# Reading a minibinder's interface with APP7_1023, swap by swap

The target is the UPF0231 protein APP7_1023 from Actinobacillus pleuropneumoniae serotype 7: MEYQFTHSIHGVVAKCSMDHEAFARWLNTEITENPKELINIFAEIEKCRAAYPNHYECVFEGKEYSLFLDCDEVMVKANNLDDAFDESQMEDGFQFYDQESIAFCGLEDFENFLKAYQKFSKTYH

The starting design is an 87-residue minibinder: SINMKDILEEFKEEVKDDEEVRELLQEMIDDFDEAAKDVKGEEEKKEYDWYAFYRFTTDIGDLLEEKGNEKGEEALEEMVKRFRENN

This is the structural model for those sequences.
Amino acid sequence: MEYQFTHSIHGVVAKCSMDHEAFARWLNTEITENPKELINIFAEIEKCRAAYPNHYECVFEGKEYSLFLDCDEVMVKANNLDDAFDESQMEDGFQFYDQESIAFCGLEDFENFLKAYQKFSKTYH
Amino acid sequence: SINMKDILEEFKEEVKDDEEVRELLQEMIDDFDEAAKDVKGEEEKKEYDWYAFYRFTTDIGDLLEEKGNEKGEEALEEMVKRFRENN
């Protein structure tokens, strides 16, 4: 998972590699407007680790994107993706998801992404 | 009550000989005390305790590993065990 951060007049802007663009979109839409949510997300990451080997999962529903957090895998999904789905139009089992609408990564990669964002944000405060 | 504040204060004695670790730890304690002024309700307190625990295990843990402070790492593992057993 590769990412870059820049400053804009509206705050920090993230850009991720092709397979992880949804993570950048989630961060730019859901976290930039409410950075205190990172406290809750890091807390839930730690709860996942402490629960292992028992299953623990958490969902953070945003305005446009939702975060699905699990000790094994983290997913970001655009909220409108479910609304746009018509199973009758995709019956052959082949599905093409826009990389900006859904993405997956390991918990450690996600954690490093958030830590990098947090560190970058502190550099210019 | 085993909360993260008590763990941070106890850990100070285990690392008192390492100025850099002690300074980072004091910053975390100060951050905890400042946040406590705004935290309302038991659920928000518990969530911040988990966040403080996250910072403890990552930021302090990484610094101890970087410095090769094996005694500090052992003390950290004991504090981690205590927190998890009581939460």

The site on the target is helical. One stretch offers nonpolar surface at I39, F42, A43, I45 and A50, interspersed with charged E46, K47 and R49. A second contributes E111, K115, Q118 and K122. The binder faces them mainly with helix 3, while its R84 reaches from helix 4 to form a salt bridge with target E46.

Every structure and every effect on binding here is a computer prediction, not a measurement. Each design makes swaps in the baseline, meaning the best binder so far.

## 1. E47→M

Binder E47 rests against target N40 and A43 and forms a salt bridge with K47, though it also lies near the target's like-charged E44. With methionine here, the predicted effect is negative. M47 keeps the packing but cannot pair with the lysine, which may cost more than escaping the repulsion saves.

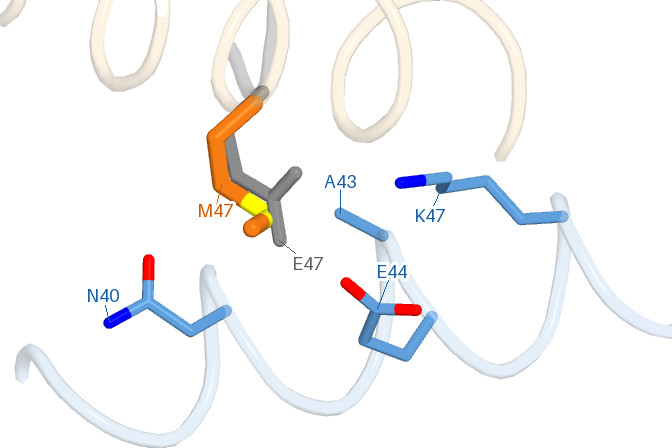
E47→M beside target N40, A43, E44 and K47, with the old side chain gray, the new one orange and target residues blue. Dashes in these pictures mark polar contacts in a single prediction; the text counts only contacts that most of the models share.

## 2. W50→L and Y51→W

Binder W50 spans target A43, E46, K47 and A50, and its neighbor Y51 covers target I39 and F42. Shrinking the first while enlarging the second has a strongly negative predicted effect. The binder has no reliable placement, so there are no new contacts to interpret, and either swap could be responsible.

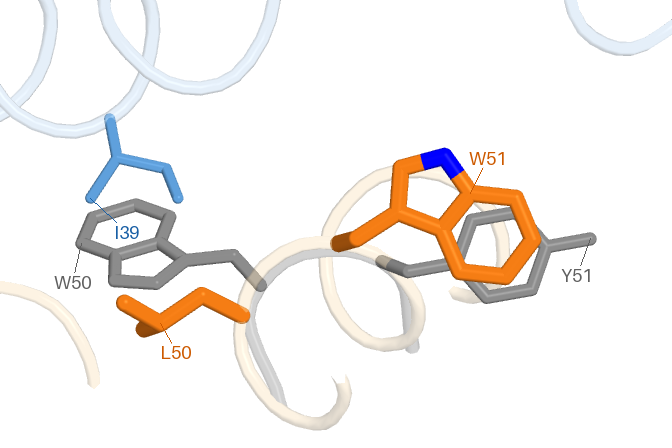
W50→L and Y51→W with target I39, the old binder overlaid on the new pose.

## 3. F53→Y and Y54→V

Binder F53 leans on target E46. Next to it, Y54 lies against target F42, E46 and E111, hydrogen-bonding to the last. The predicted effect is negative by a wide margin, and the binding mode becomes uncertain. Valine lacks tyrosine's reach and hydroxyl, a plausible cause, although F53→Y may contribute.

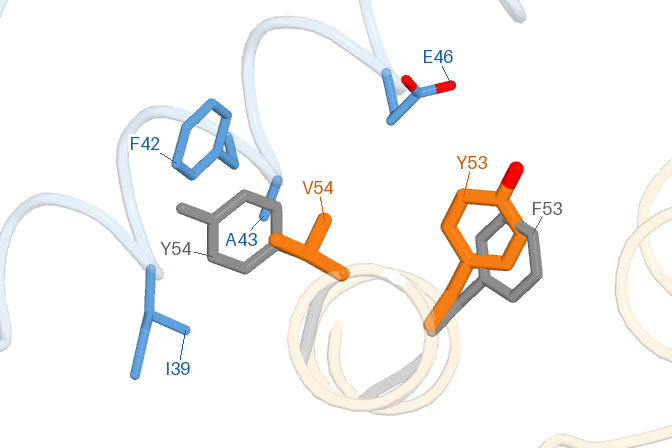
F53→Y and Y54→V with target I39, F42, A43 and E46, the old binder superimposed on the new pose.

## 4. E47→H and W50→Q

These swaps replace the glutamate paired with target K47 and the tryptophan lying between target A43 and A50. Together they have a large negative predicted effect, leaving no trustworthy pose. Flexible, polar glutamine is probably a poor substitute for a broad ring, but its share cannot be separated from histidine's.

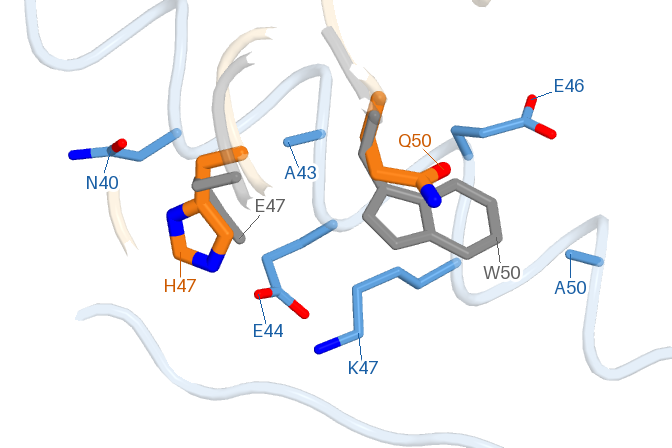
E47→H and W50→Q among target N40, A43, E44, E46, K47 and A50.

## 5. W50→Y

Here the only change is to the tryptophan covering target A43, E46, K47 and A50. The predicted effect is negative. Tyrosine retains the first three contacts but misses A50, suggesting that ring size matters. Packing shifts nearby too: binder Y51 gains target A43, while binder Y48 loses target I39.

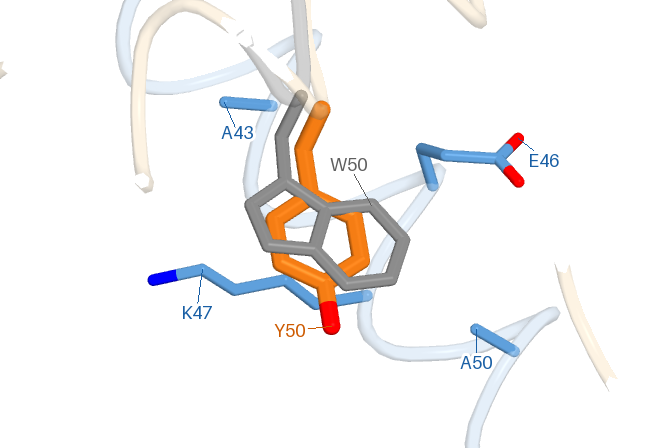
W50→Y against target A43, E46, K47 and A50.

## 6. W50→L and T57→E

Leucine replaces the same broadly packed tryptophan, and glutamate replaces binder T57, which only grazes target E46. The pair's predicted effect is strongly negative, and no dependable complex emerges. Lost aromatic surface and an acid placed near target E46 are both reasonable suspects.

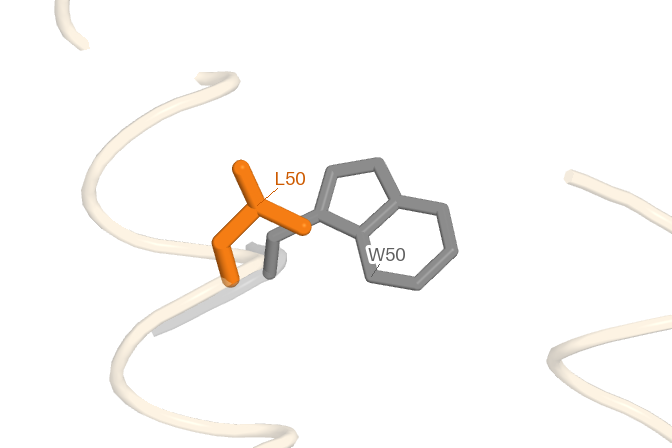
W50→L with the old binder overlaid on the new pose and no target residue near enough to draw.

## 7. E47→A

This swap trims the binder glutamate that touches target N40 and A43 and pairs with K47. A negative predicted effect follows. Alanine only brushes target I39, N40 and A43. Elsewhere, binder Y51 gains a hydrogen bond to target Q118, but binder R55 approaches the like-charged target K122. In this baseline, the salt bridge appears useful.

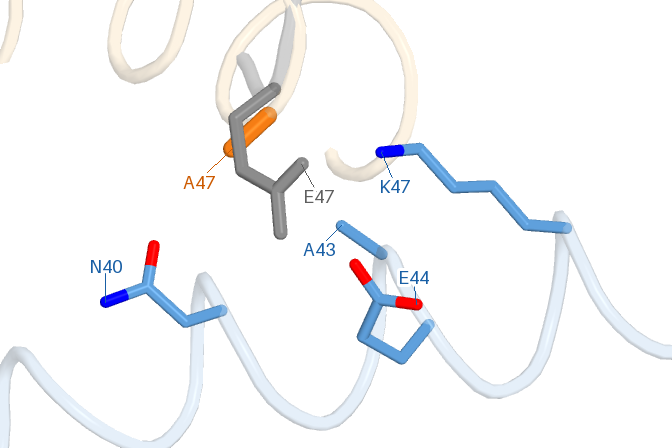
E47→A beside target N40, A43, E44 and K47.

## 8. W50→R and Y54→M

Two binder rings give way to flexible chains: W50, which reaches from target A43 to A50, and Y54, which touches target F42, E46 and E111. The predicted effect is large and negative, with the binder's position left unresolved. Arginine could in principle pair with target E46, but that prospect seems insufficient to offset losing both rings.

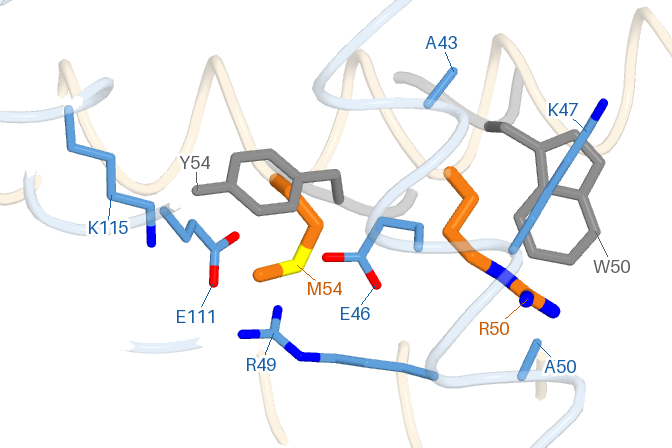
W50→R and Y54→M with target A43, E46, K47, R49, A50, E111 and K115.

## 9. T58→H

Binder T58, further along helix 3, makes only glancing contact with target E111. Histidine has a positive predicted effect and enters the baseline. H58 forms a hydrogen bond to target R49, probably because the longer polar side chain can reach a partner that threonine does not.

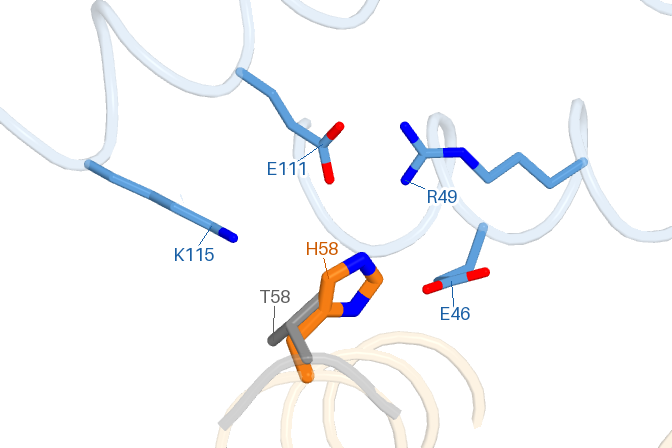
T58→H near target E46, R49, E111 and K115.

## 10. R55→F and T57→R

Binder R55 has no consistent target partner, and T57 scarcely meets target E46. The predicted effect of swapping both is positive, so both carry forward.

F55 settles against target F42. R57 forms a salt bridge with target E46, despite lying near the target's positive R49, and binder Y54 adds contact with target I45. Ring against ring and base against acid are both sensible matches, though this design cannot tell us which matters more.

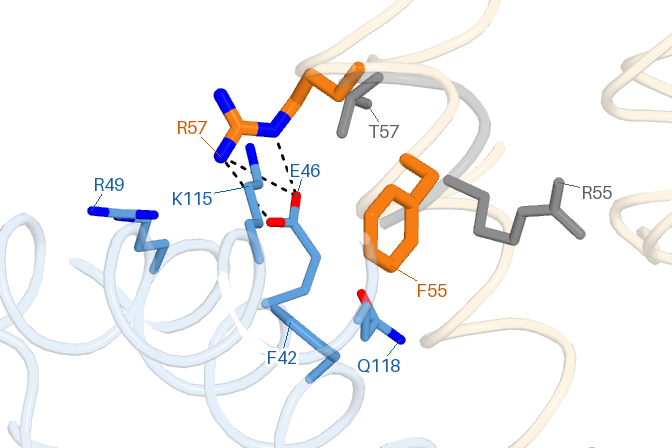
R55→F and T57→R with target F42, E46, R49, K115 and Q118.

## 11. E47→A and F55→L

In the new baseline, binder E47 still pairs with target K47, and binder F55 sits on target F42. Replacing them gives a strongly negative predicted effect. Alanine makes only faint contact, and leucine finds no steady partner. Binder H58 also loses its bond to target R49, and binder D59 its salt bridge to target K115, so the disruption may spread beyond the swapped positions.

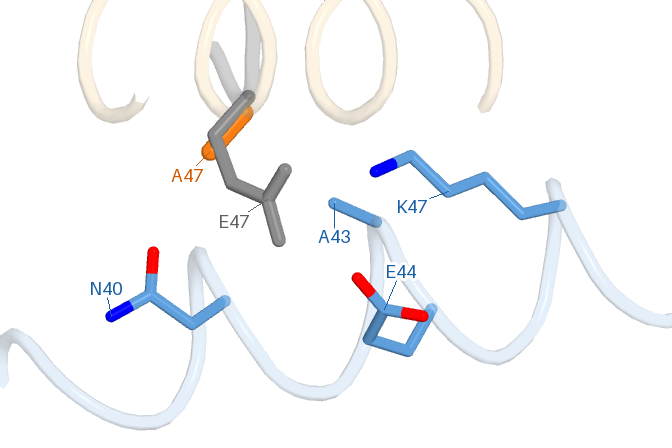
E47→A, one of the two swaps, near target N40, A43, E44 and K47.

## 12. W50→F and F55→I

Smaller hydrophobic residues replace the tryptophan across target A43, E46, K47 and A50 and the phenylalanine on target F42. The predicted effect is heavily negative, and the binder cannot be placed with confidence. Hydrophobicity alone is apparently not enough at one or both positions.

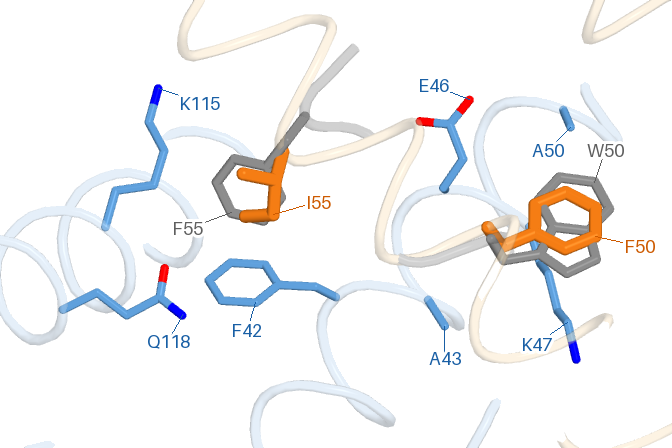
W50→F and F55→I with target F42, A43, E46, K47, A50, K115 and Q118.

## 13. Y54→I and H58→E

Binder Y54 now touches target F42, I45, E46, E111 and K115, while binder H58 hydrogen-bonds to target R49. This pair has a large negative predicted effect and yields no credible pose. Isoleucine probably cannot fill the tyrosine's space, and glutamate adds charge near target E111. Either could hurt.

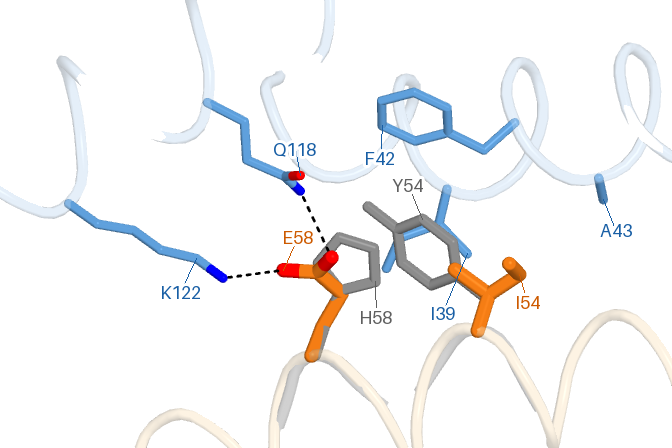
Y54→I and H58→E with target I39, F42, A43, Q118 and K122, the old binder laid over the new pose.

## 14. Y54→R

This design changes only the tyrosine that nestles against target F42 and I45 and hydrogen-bonds to E111. On its own, the swap has a strongly negative predicted effect, and the docking becomes unreliable. Arginine might seem suited to the nearby acids, but the position appears to need a ring that packs well and carries a polar tip.

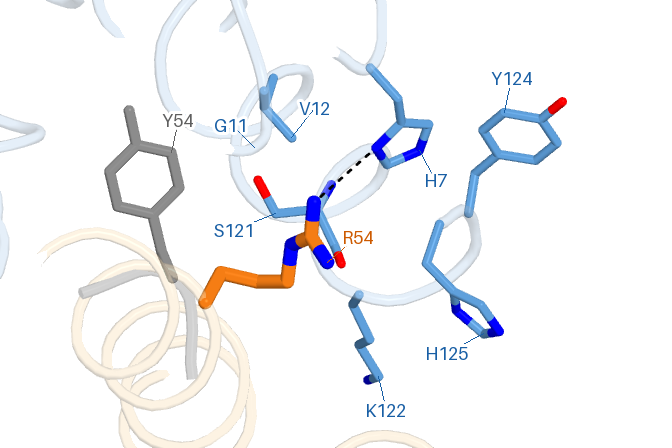
Y54→R with target H7, G11, V12, S121, K122, Y124 and H125, the old binder overlaid on the new pose.

## 15. E47→D and W50→I

One swap shortens the acid paired with target K47, and the other removes the ring spanning target A43 to A50. The predicted effect is strongly negative, with no convincing arrangement of the two proteins. That fits a need for tryptophan's breadth, although the shorter acid could share the blame.

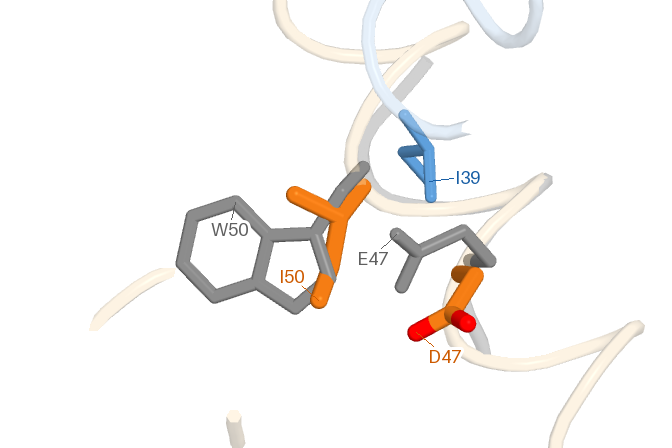
E47→D and W50→I with target I39, the old binder superimposed on the new pose.

## 16. A35→L and H58→T

Binder A35, on helix 2, has no lasting target contact. Binder H58, bonded to target R49, returns to threonine. The combined predicted effect is positive, and both swaps join the baseline.

L35 lightly touches target I39, and T58 now hydrogen-bonds to target K115. Leucine may extend the nonpolar interface, while threonine may suit its altered surroundings better than its original ones. Neither is tested alone in this baseline.

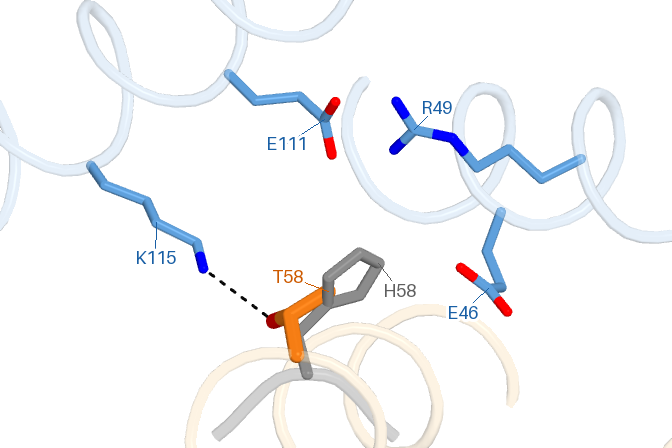
H58→T, one of the two swaps, near target E46, R49, E111 and K115.

## 17. E47→A and F53→A

Binder E47 pairs with target K47 while sitting near target E44, and binder F53 rests on target E46. With alanine at both, the predicted effect is positive, and the swaps are kept.

A47 merely skims target I39, N40 and A43, and A53 hardly reaches target E46, so the contacts do not explain the gain. Since E47→A is unfavorable alone in design 7, its effect may depend on the other residues, or F53→A may outweigh its cost.

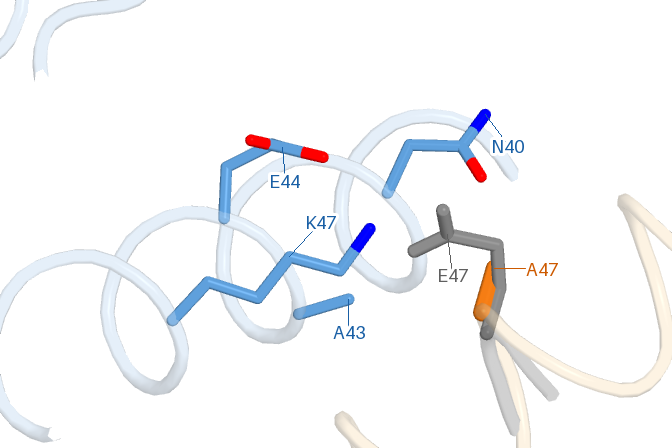
E47→A, one of the paired swaps, beside target N40, A43, E44 and K47.

## What this target wants

Design 17 is the best overall, with a large positive predicted effect relative to the start. It carries A35→L, E47→A, F53→A, R55→F and T57→R.

Its sequence is: SINMKDILEEFKEEVKDDEEVRELLQEMIDDFDELAKDVKGEEEKKAYDWYAAYFFRTDIGDLLEEKGNEKGEEALEEMVKRFRENN

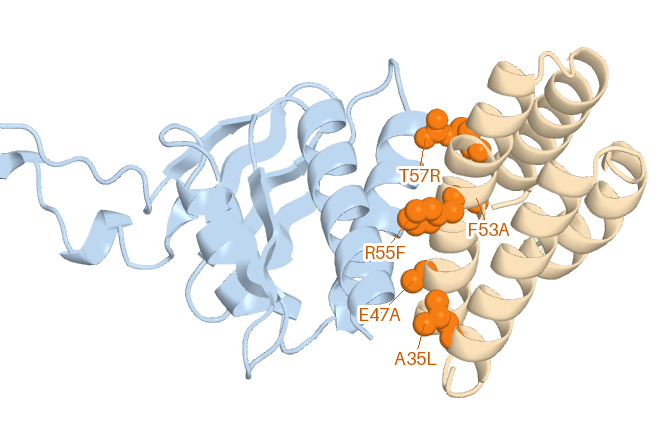
The final complex, with the target pale blue, the binder pale orange and side chains that differ from the start as orange spheres.

The predictions favor an aromatic face on binder helix 3. Tryptophan at 50 spans target A43 to A50, and tyrosine at 54 packs against target F42 and I45 while bonding to E111. These two have the clearest support, since every design replacing either fares worse. Binder Y51 and F55 add cover over target F42, and binder L35, Y48 and Y51 gather around target I39.

Around that core, the predictions favor complementary polar partners. Binder R57 and R84 pair with target E46, binder D59 and T58 engage target K115, and binder D31 pairs with target K122, though their individual contributions remain uncertain. Binder positions 47, 53 and 58 allow some choice: alanines work at the first two together, and 58 accepts threonine or histidine depending on context.

The swaps to avoid, according to the predictions, are those that shrink binder W50 or trade the rings at 54 and 55 for branched or flexible chains, with the evidence at 55 coming only from paired swaps.